The target is the bacterial UPF0145 protein AYO38_00315.

Target sequence: MTVTTTGGIEGRTVSGYLGIVAGETILGVNVFKDITAGFRNIVGGRSGKYEEELRKGRDTAILELQQRAEELGAHAVVGVKIDYETVGGQMLMVTACGTAVTLS

Starting minibinder sequence: GDEEEIEEIIKLLKNLKKAAKEALKNPKDDDDDNEEIAESIVKKLMKIAEEYGDEVGDDYKRIVKRGIREILTIMVDGMIELADDDDDDDDD

In silico complex, binder last:
């Protein structure tokens, strides 16, 4: 299934709009400490433990979004946006939101 | 009044956004300096979020929450991108 940030898919026609789909993951650590620690390692391009956990959370949110779209019978999800926001003051929620569509 | 305080917070959020972008674009050579910059930004974001939970009007509350979310997204995505530059085969 194609999941894209664009509003459509070139070469394919949107034949139906199935609704908004979302996926989310809550990271149960002190996210602000993890963000500050991660900035130590931005030089050199090395993947740290904190960056890996953030990436896994983003990927999980996208996978959940895809699963919700599949339950609706979608062929793709367009207009996908990924956001990070705090929950409970210190936890990070990763959300992925988009529009489930059918293609002809 | 409250309007002046909100205007000052919006200005602070703009400066923090700029600082986050600058830290990712031109990181320091010293790892401790990079961590200190991020810690300063994050502490200020947490203070703004704490002070503007339910005390301001709904419109200003949305602006503040949106600004904080945007800065966090910049920092997290930038951090992941720089950490993954060899894995990701960056798109054009």
């Amino acid at each position: 299934m194609t999941v894209t940030t664009t509003g459509g898919i070139e070469g394919r026609t949107v034949s139906g709009y199935l609704g908004i789909v979302a996926g989310e993951t809550i990271l149960g650590v002190n996210v602000f400490k993890d963000i500050t620690a991660g900035f130590r390692n931005i030089v050199g391009g090395r993947s740290g433990k904190y960056e890996e956990e953030l990436r896994k959370g983003r990927d999980t949110a996208i996978l959940e979004l895809q699963q919700r779209a599949e339950e609706l019978g979608a062929h793709a999800v367009v207009g996908v946006k990924i956001d990070y926001e705090t929950v409970g003051g210190q936890m990070l929620m990763v959300t992925a939101c988009g529009t489930a569509v059918t293609l002809s | 009044g409250d309007e002046e305080e909100i205007e000052e917070i919006i200005k602070l959020l703009k400066n923090l956004k700029k600082a986050a972008k600058e830290a990712l674009k031109n990181p320091k050579d010293d790892d401790d300096d990079n961590e200190e910059i991020a810690e300063s930004i994050v502490k200020k974001l947490m203070k703004i979020a704490e002070e503007y939970g339910d005390e301001v009007g709904d419109d200003y509350k949305r602006i503040v929450k949106r600004g904080i979310r945007e800065i966090l997204t910049i920092m997290v995505d930038g951090m992941i991108e720089l950490a993954d530059d060899d894995d990701d085969d960056d798109d054009d």

Every structure and outcome described here is a computational prediction, and none has been measured.

The first candidate changes glutamate 35 to leucine in the binder's second helix, and the modelled interface deteriorates. Glu35 lies against the target's Thr36 and Arg40, forming a salt bridge with the arginine. With leucine, no reliable binding position emerges, perhaps because an uncharged side chain cannot make that ion pair. The starting design stays in place.

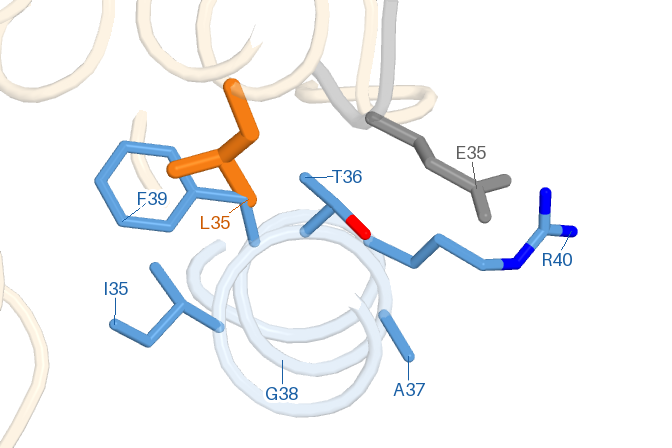
Glutamate 35 to leucine, overlaid on the earlier pose, with the old side chain gray, the new one orange and target residues, including Thr36 and Arg40, blue. Here and below, any dashes link polar atoms that lie close in one sampled model; the text follows the consensus of the predictions, so the two can differ.

Mutating lysine 28 to methionine, in the loop after the binder's first helix, also makes the modelled interface deteriorate. Lys28 only grazes the target's Val43, yet the methionine variant has no dependable placement. So light a contact does not explain the result, and lysine stays.

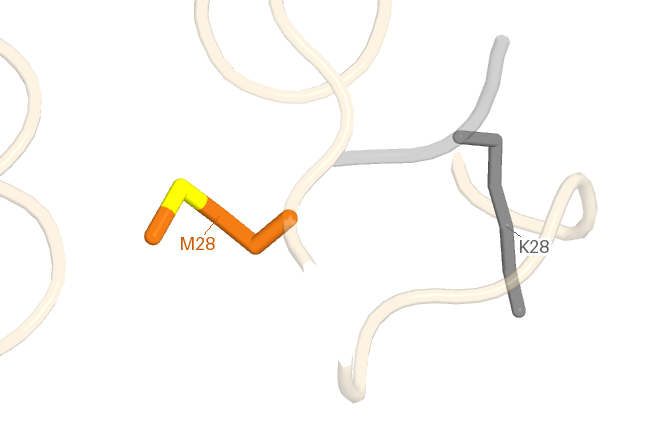
Lysine 28 to methionine, overlaid on the earlier pose, with no target residue near enough to draw.

With methionine 79 to leucine, in the binder's third helix, the modelled interface improves greatly. Met79 touches the target's Ile35, Gly38, Phe39 and Glu51. Leucine keeps the nonpolar partners and exchanges Glu51 for Ile42, while the binder's Leu72 gains contact with the target's Tyr84. A branched, less flexible side chain probably fits this hydrophobic patch more snugly. This candidate becomes the best design so far.

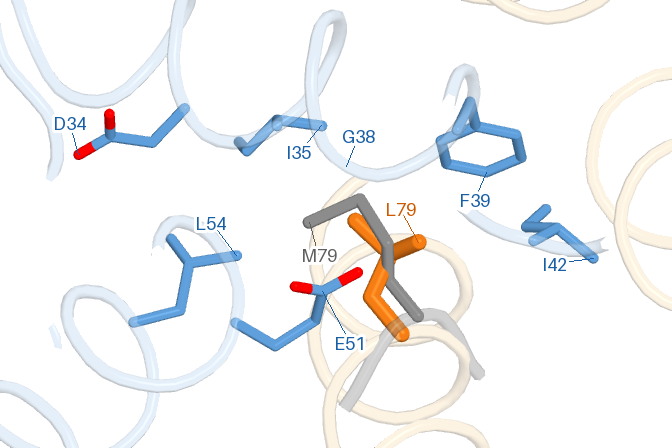
Methionine 79 to leucine among the target's Ile35, Gly38, Phe39, Ile42 and Glu51.

Glutamate 35 to leucine is tried on this new background, where the modelled interface deteriorates. The side chain leaves the target's Thr36 and Arg40 for Ile42 and Val43. The binder's Glu39 takes over the salt bridge, but its Ala23 loses the target's Phe39, and its Pro27 loses Ile42 and Val43. Leucine seems to find hydrophobic partners at the expense of existing packing, and the mutation is dropped.

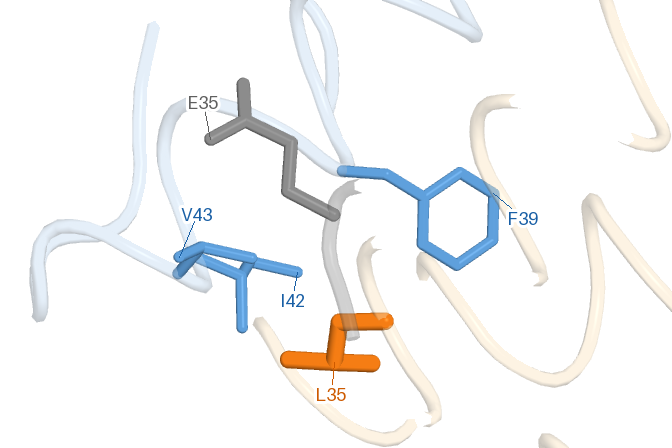
Glutamate 35 to leucine near the target's Phe39, Ile42 and Val43, with the old binder overlaid on the new pose.

The next candidate changes methionine 46 to lysine in the binder's second helix, leaving the modelled interface essentially unchanged. Both side chains rest on the target's Phe32, and the binder's Asp77 gains contact with the target's Tyr84. The hydrocarbon stem of lysine can plausibly stand in for methionine against the ring. With no clear gain, Met46 is retained.

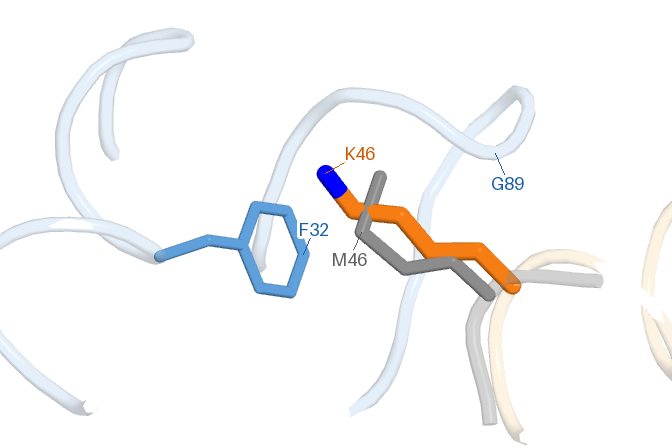
Methionine 46 to lysine beside the target's Phe32 and Gly89.

When the binder's loop is mutated from lysine 28 to tyrosine, the modelled interface deteriorates sharply. A glancing contact with the target's Val43 gives way to a complex that cannot be modelled with confidence. Both tyrosine and methionine remove a positive charge, which may matter, but the contacts offer no explanation. Lys28 remains.

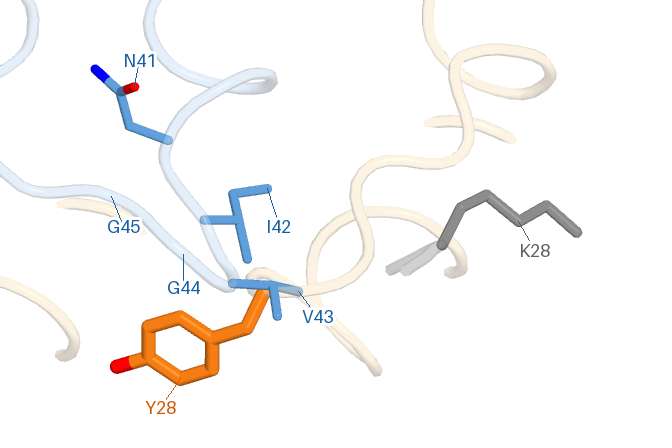
Lysine 28 to tyrosine, overlaid on the earlier pose, near the target's Asn41, Ile42 and Val43.

Isoleucine 80 to leucine, in the binder's third helix, improves the modelled interface. Ile80 lies against the target's Leu54, Arg55 and Arg58, and leucine reaches Glu51 as well. Elsewhere, the binder's Asn34 gains the target's Phe39, although its Asp77 loses a hydrogen bond to Tyr84 and its Leu79 loses Ile42. Leucine branches farther from the backbone, which generally suits a helix and may help it nestle among the long stems of these charged residues. The best design so far now carries Leu79 and Leu80.

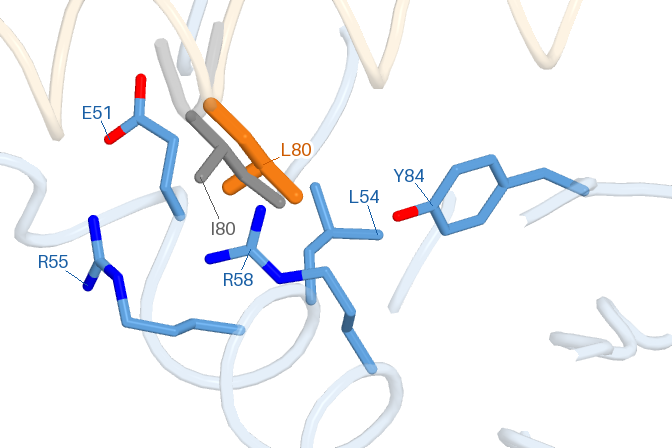
Isoleucine 80 to leucine against the target's Glu51, Leu54, Arg55 and Arg58.

A large deterioration of the modelled interface follows the mutation of aspartate 77 to tryptophan in the same binder helix. Asp77 just brushes the target's Tyr84, and with tryptophan the binder's position becomes uncertain. A neighbouring aromatic ring does not guarantee room for another, and the bulky indole may crowd the interface. The candidate is set aside.

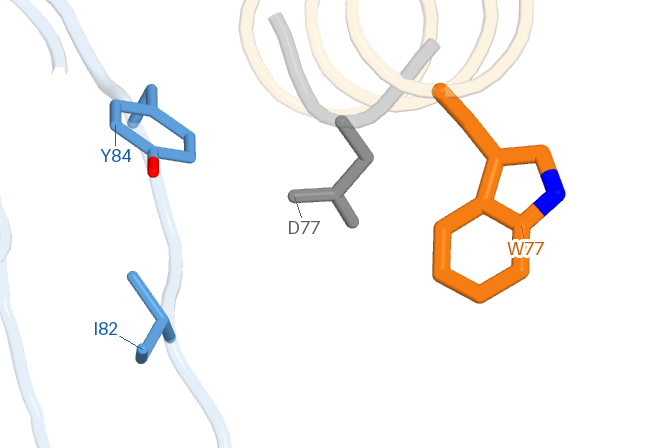
Aspartate 77 to tryptophan, overlaid on the earlier pose, by the target's Ile82 and Tyr84.

Changing alanine 38 to isoleucine, in the binder's second helix, causes the modelled interface to deteriorate severely. Ala38 sits against the target's Thr36 and Phe39, whereas the isoleucine variant has no convincing binding arrangement. The helices probably approach too closely here for a large branched side chain, so alanine is kept.

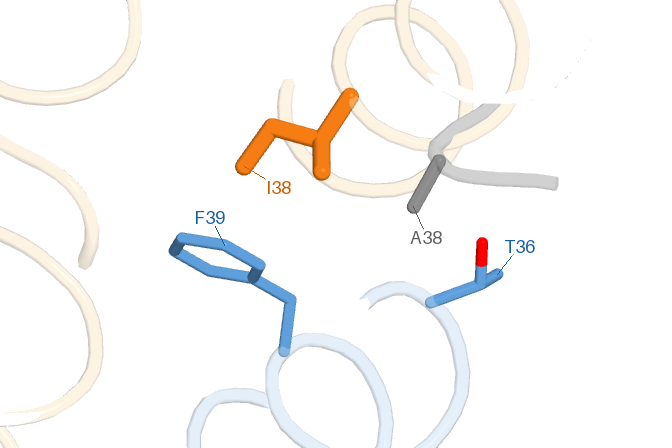
Alanine 38 to isoleucine next to the target's Thr36 and Phe39.

For the binder mutation glutamate 35 to threonine, the modelled interface deteriorates markedly. In the best design so far, Glu35 touches the target's Ala37 and pairs with Arg40, while threonine merely skims Val43. The binder's Asn34 also loses the target's Phe39, and its Val42 loses Thr36. Polarity alone appears insufficient without the reach and charge of glutamate, which is retained.

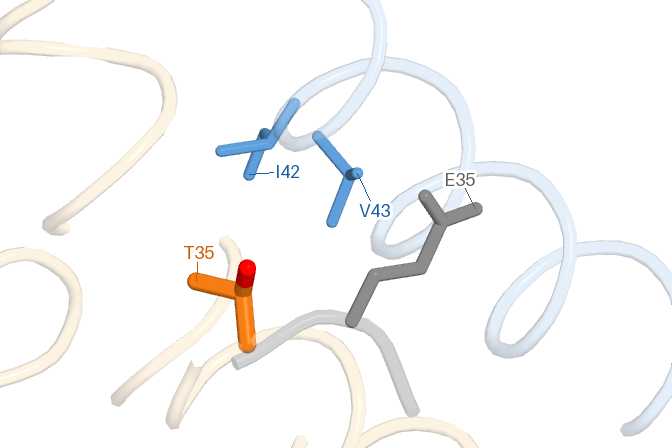
Glutamate 35 to threonine near the target's Ile42 and Val43, with the old binder overlaid on the new pose.

Asparagine 34 to leucine, at the adjacent binder position, makes the modelled interface deteriorate greatly. Either residue contacts the target's Phe39, and with leucine the binder's Val42 and Leu79 pick up extra partners. However, its Ala23 comes away from Phe39, and its Pro27 from the target's Ile42 and Val43. Leucine should suit an aromatic neighbour, but here it seems to disturb the surrounding fit. Asn34 stays.

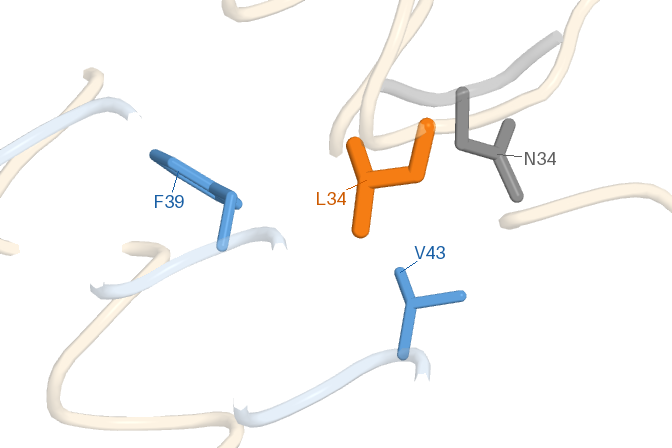
Asparagine 34 to leucine by the target's Phe39 and Val43, with the old binder overlaid on the new pose.

Glutamate 35 to leucine is now tested alongside Leu79 and Leu80, and the modelled interface deteriorates steeply. The binder shifts, and residue 35 trades the target's Ala37 and Arg40 for Val43. Once more the binder's Glu39 pairs with Arg40, while its Ala23 and Pro27 lose their contacts. This suggests that Glu35 helps set the binder's position in a way that a substitute salt bridge cannot. The mutation is discarded.

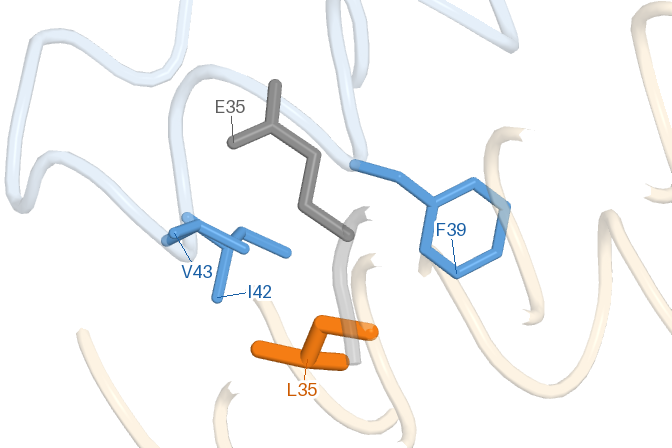
Glutamate 35 to leucine near the target's Phe39, Ile42 and Val43, with the old binder overlaid on the new pose.

The candidate carrying leucine 82 to valine, in the loop after the binder's third helix, improves the modelled interface. Leu82 touches the target's Ile42, while valine has no persistent partner. The contacts do not account for the gain, though a shorter side chain might let its neighbours settle more easily. Val82 joins Leu79 and Leu80 in the best design so far.

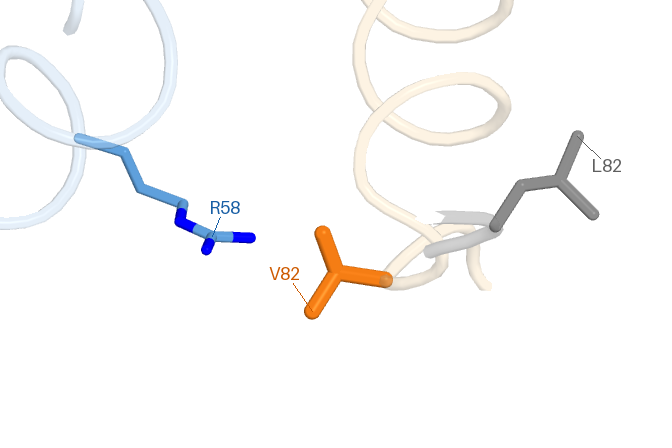
Leucine 82 to valine with the target's Arg58, the old binder being overlaid on the new pose.

Isoleucine 71 to valine, in the binder's third helix, leaves the modelled interface much as it was. Neither residue makes lasting contact with the target, so removing a methyl group presumably matters little. Ile71 is retained.

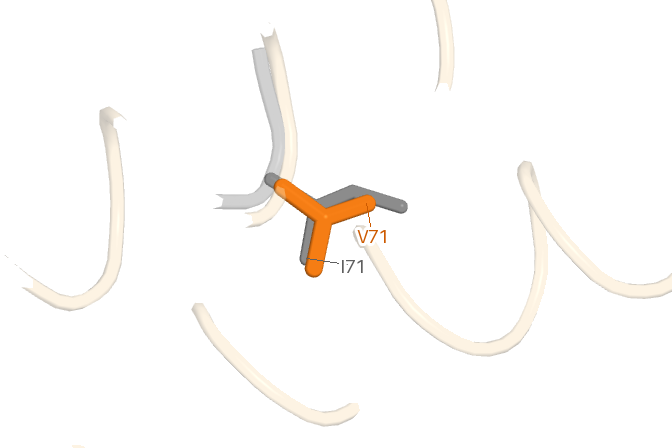
Isoleucine 71 to valine, with no target residue close enough to show.

With alanine 49 to tyrosine, in the binder's second helix, the modelled interface deteriorates substantially. Ala49 rests on the target's Thr86, in a strand, and the tyrosine variant cannot be placed reliably. As at binder position 38, alanine probably marks a spot with little spare room. The mutation is not carried forward.

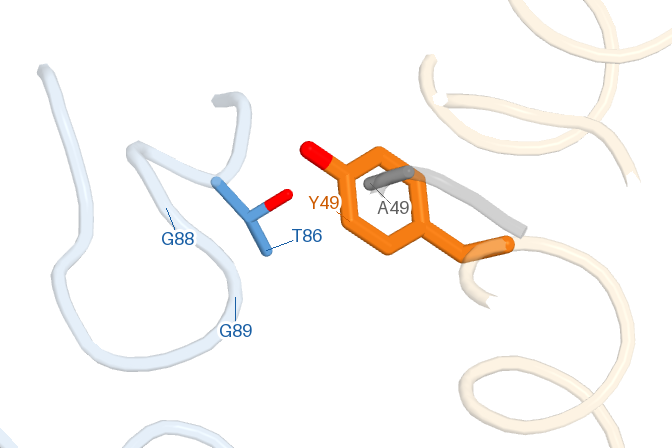
Alanine 49 to tyrosine near the target's Thr86, Gly88 and Gly89.

Methionine 46 to lysine returns in the present background, and the modelled interface deteriorates sharply. The binder's Met46 now touches the target's Thr86 and Gln90 as well as Phe32. Lysine keeps only Phe32, and the binder's Glu35 loses the target's Ala37. The earlier tolerance may reflect methionine having fewer contacts to lose at that stage, so a neutral mutation need not stay neutral as a design changes. Met46 is kept.

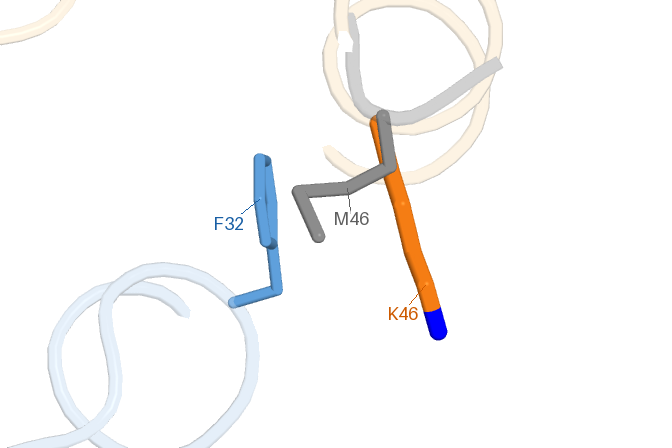
Methionine 46 to lysine at the target's Phe32, with the old binder overlaid on the new pose.

Mutating lysine 65 to arginine in the binder's third helix has no appreciable effect on the modelled interface. The positive charge is conserved and neither side chain engages the target consistently, which likely explains the indifference. Lysine remains.

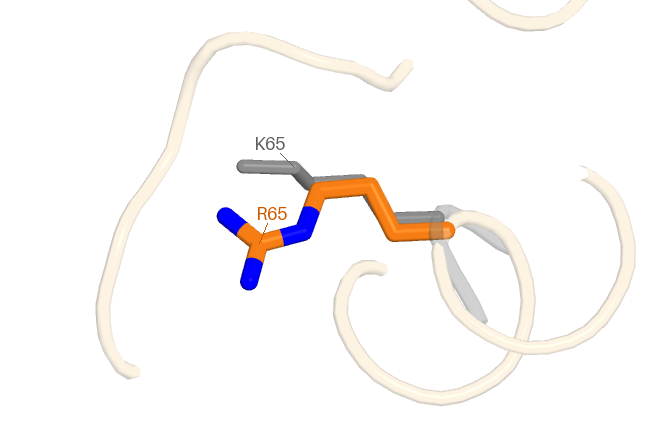
Lysine 65 to arginine, with no target residue within drawing range.

Proline 27 to leucine, in the loop after the binder's first helix, makes the modelled interface deteriorate greatly. Pro27 nestles against the target's Ile42 and Val43, but leucine yields no trustworthy complex. Since leucine is hydrophobic too, proline's contribution may lie in its compact ring and the backbone shape it imposes. Proline is retained.

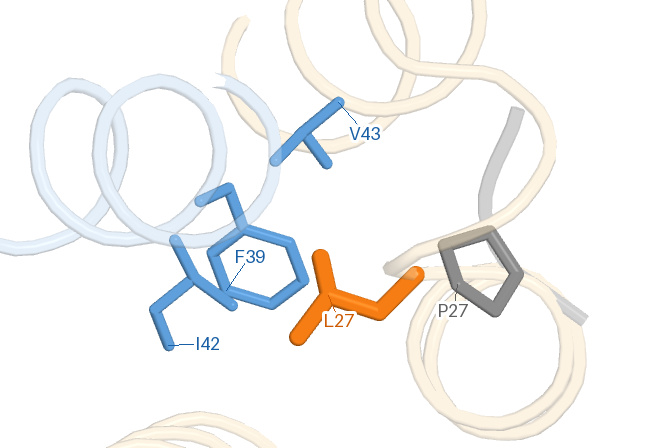
Proline 27 to leucine beside the target's Phe39, Ile42 and Val43.

The best design overall combines methionine 79 to leucine, isoleucine 80 to leucine and leucine 82 to valine. Its interface is predicted with confidence and is greatly improved over the starting one.

Final sequence: GDEEEIEEIIKLLKNLKKAAKEALKNPKDDDDDNEEIAESIVKKLMKIAEEYGDEVGDDYKRIVKRGIREILTIMVDGLLEVADDDDDDDDD

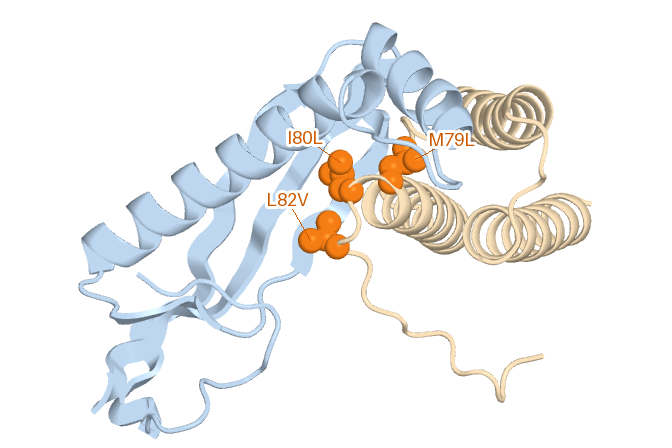
The whole final complex, with the target pale blue, the binder pale orange and the mutated side chains as orange spheres.

The predictions favor a binder that covers the target's hydrophobic helical face, formed by Phe32, Ile35, Phe39 and Leu54, with closely fitting nonpolar side chains. In the binder, Leu79 and Leu80 are preferred, supported by Leu24, Val42, Met46, Leu72, Met75 and Val76, with Pro27 against the target's Ile42 and Val43. Valine is favored over leucine at binder position 82, even without a steady contact.

Around this core, the models favor complementary polar groups. The binder's Glu35 and Asp32 pair with the target's Arg40, its Arg69 pairs with Glu85, and its Thr73 hydrogen-bonds to the backbone of Tyr84. Of these binder positions only 35 is tested, and it appears to need a long acidic side chain.

The predictions argue against bulky replacements for the binder's Ala38, Ala49 and Asp77, against lysine at position 46 in the refined interface, and against hydrophobic replacements for Pro27, Lys28, Asn34 and Glu35. They favor small adjustments of shape in side chains that are already nonpolar, with the close packing and the salt bridges to the target's Arg40 left intact.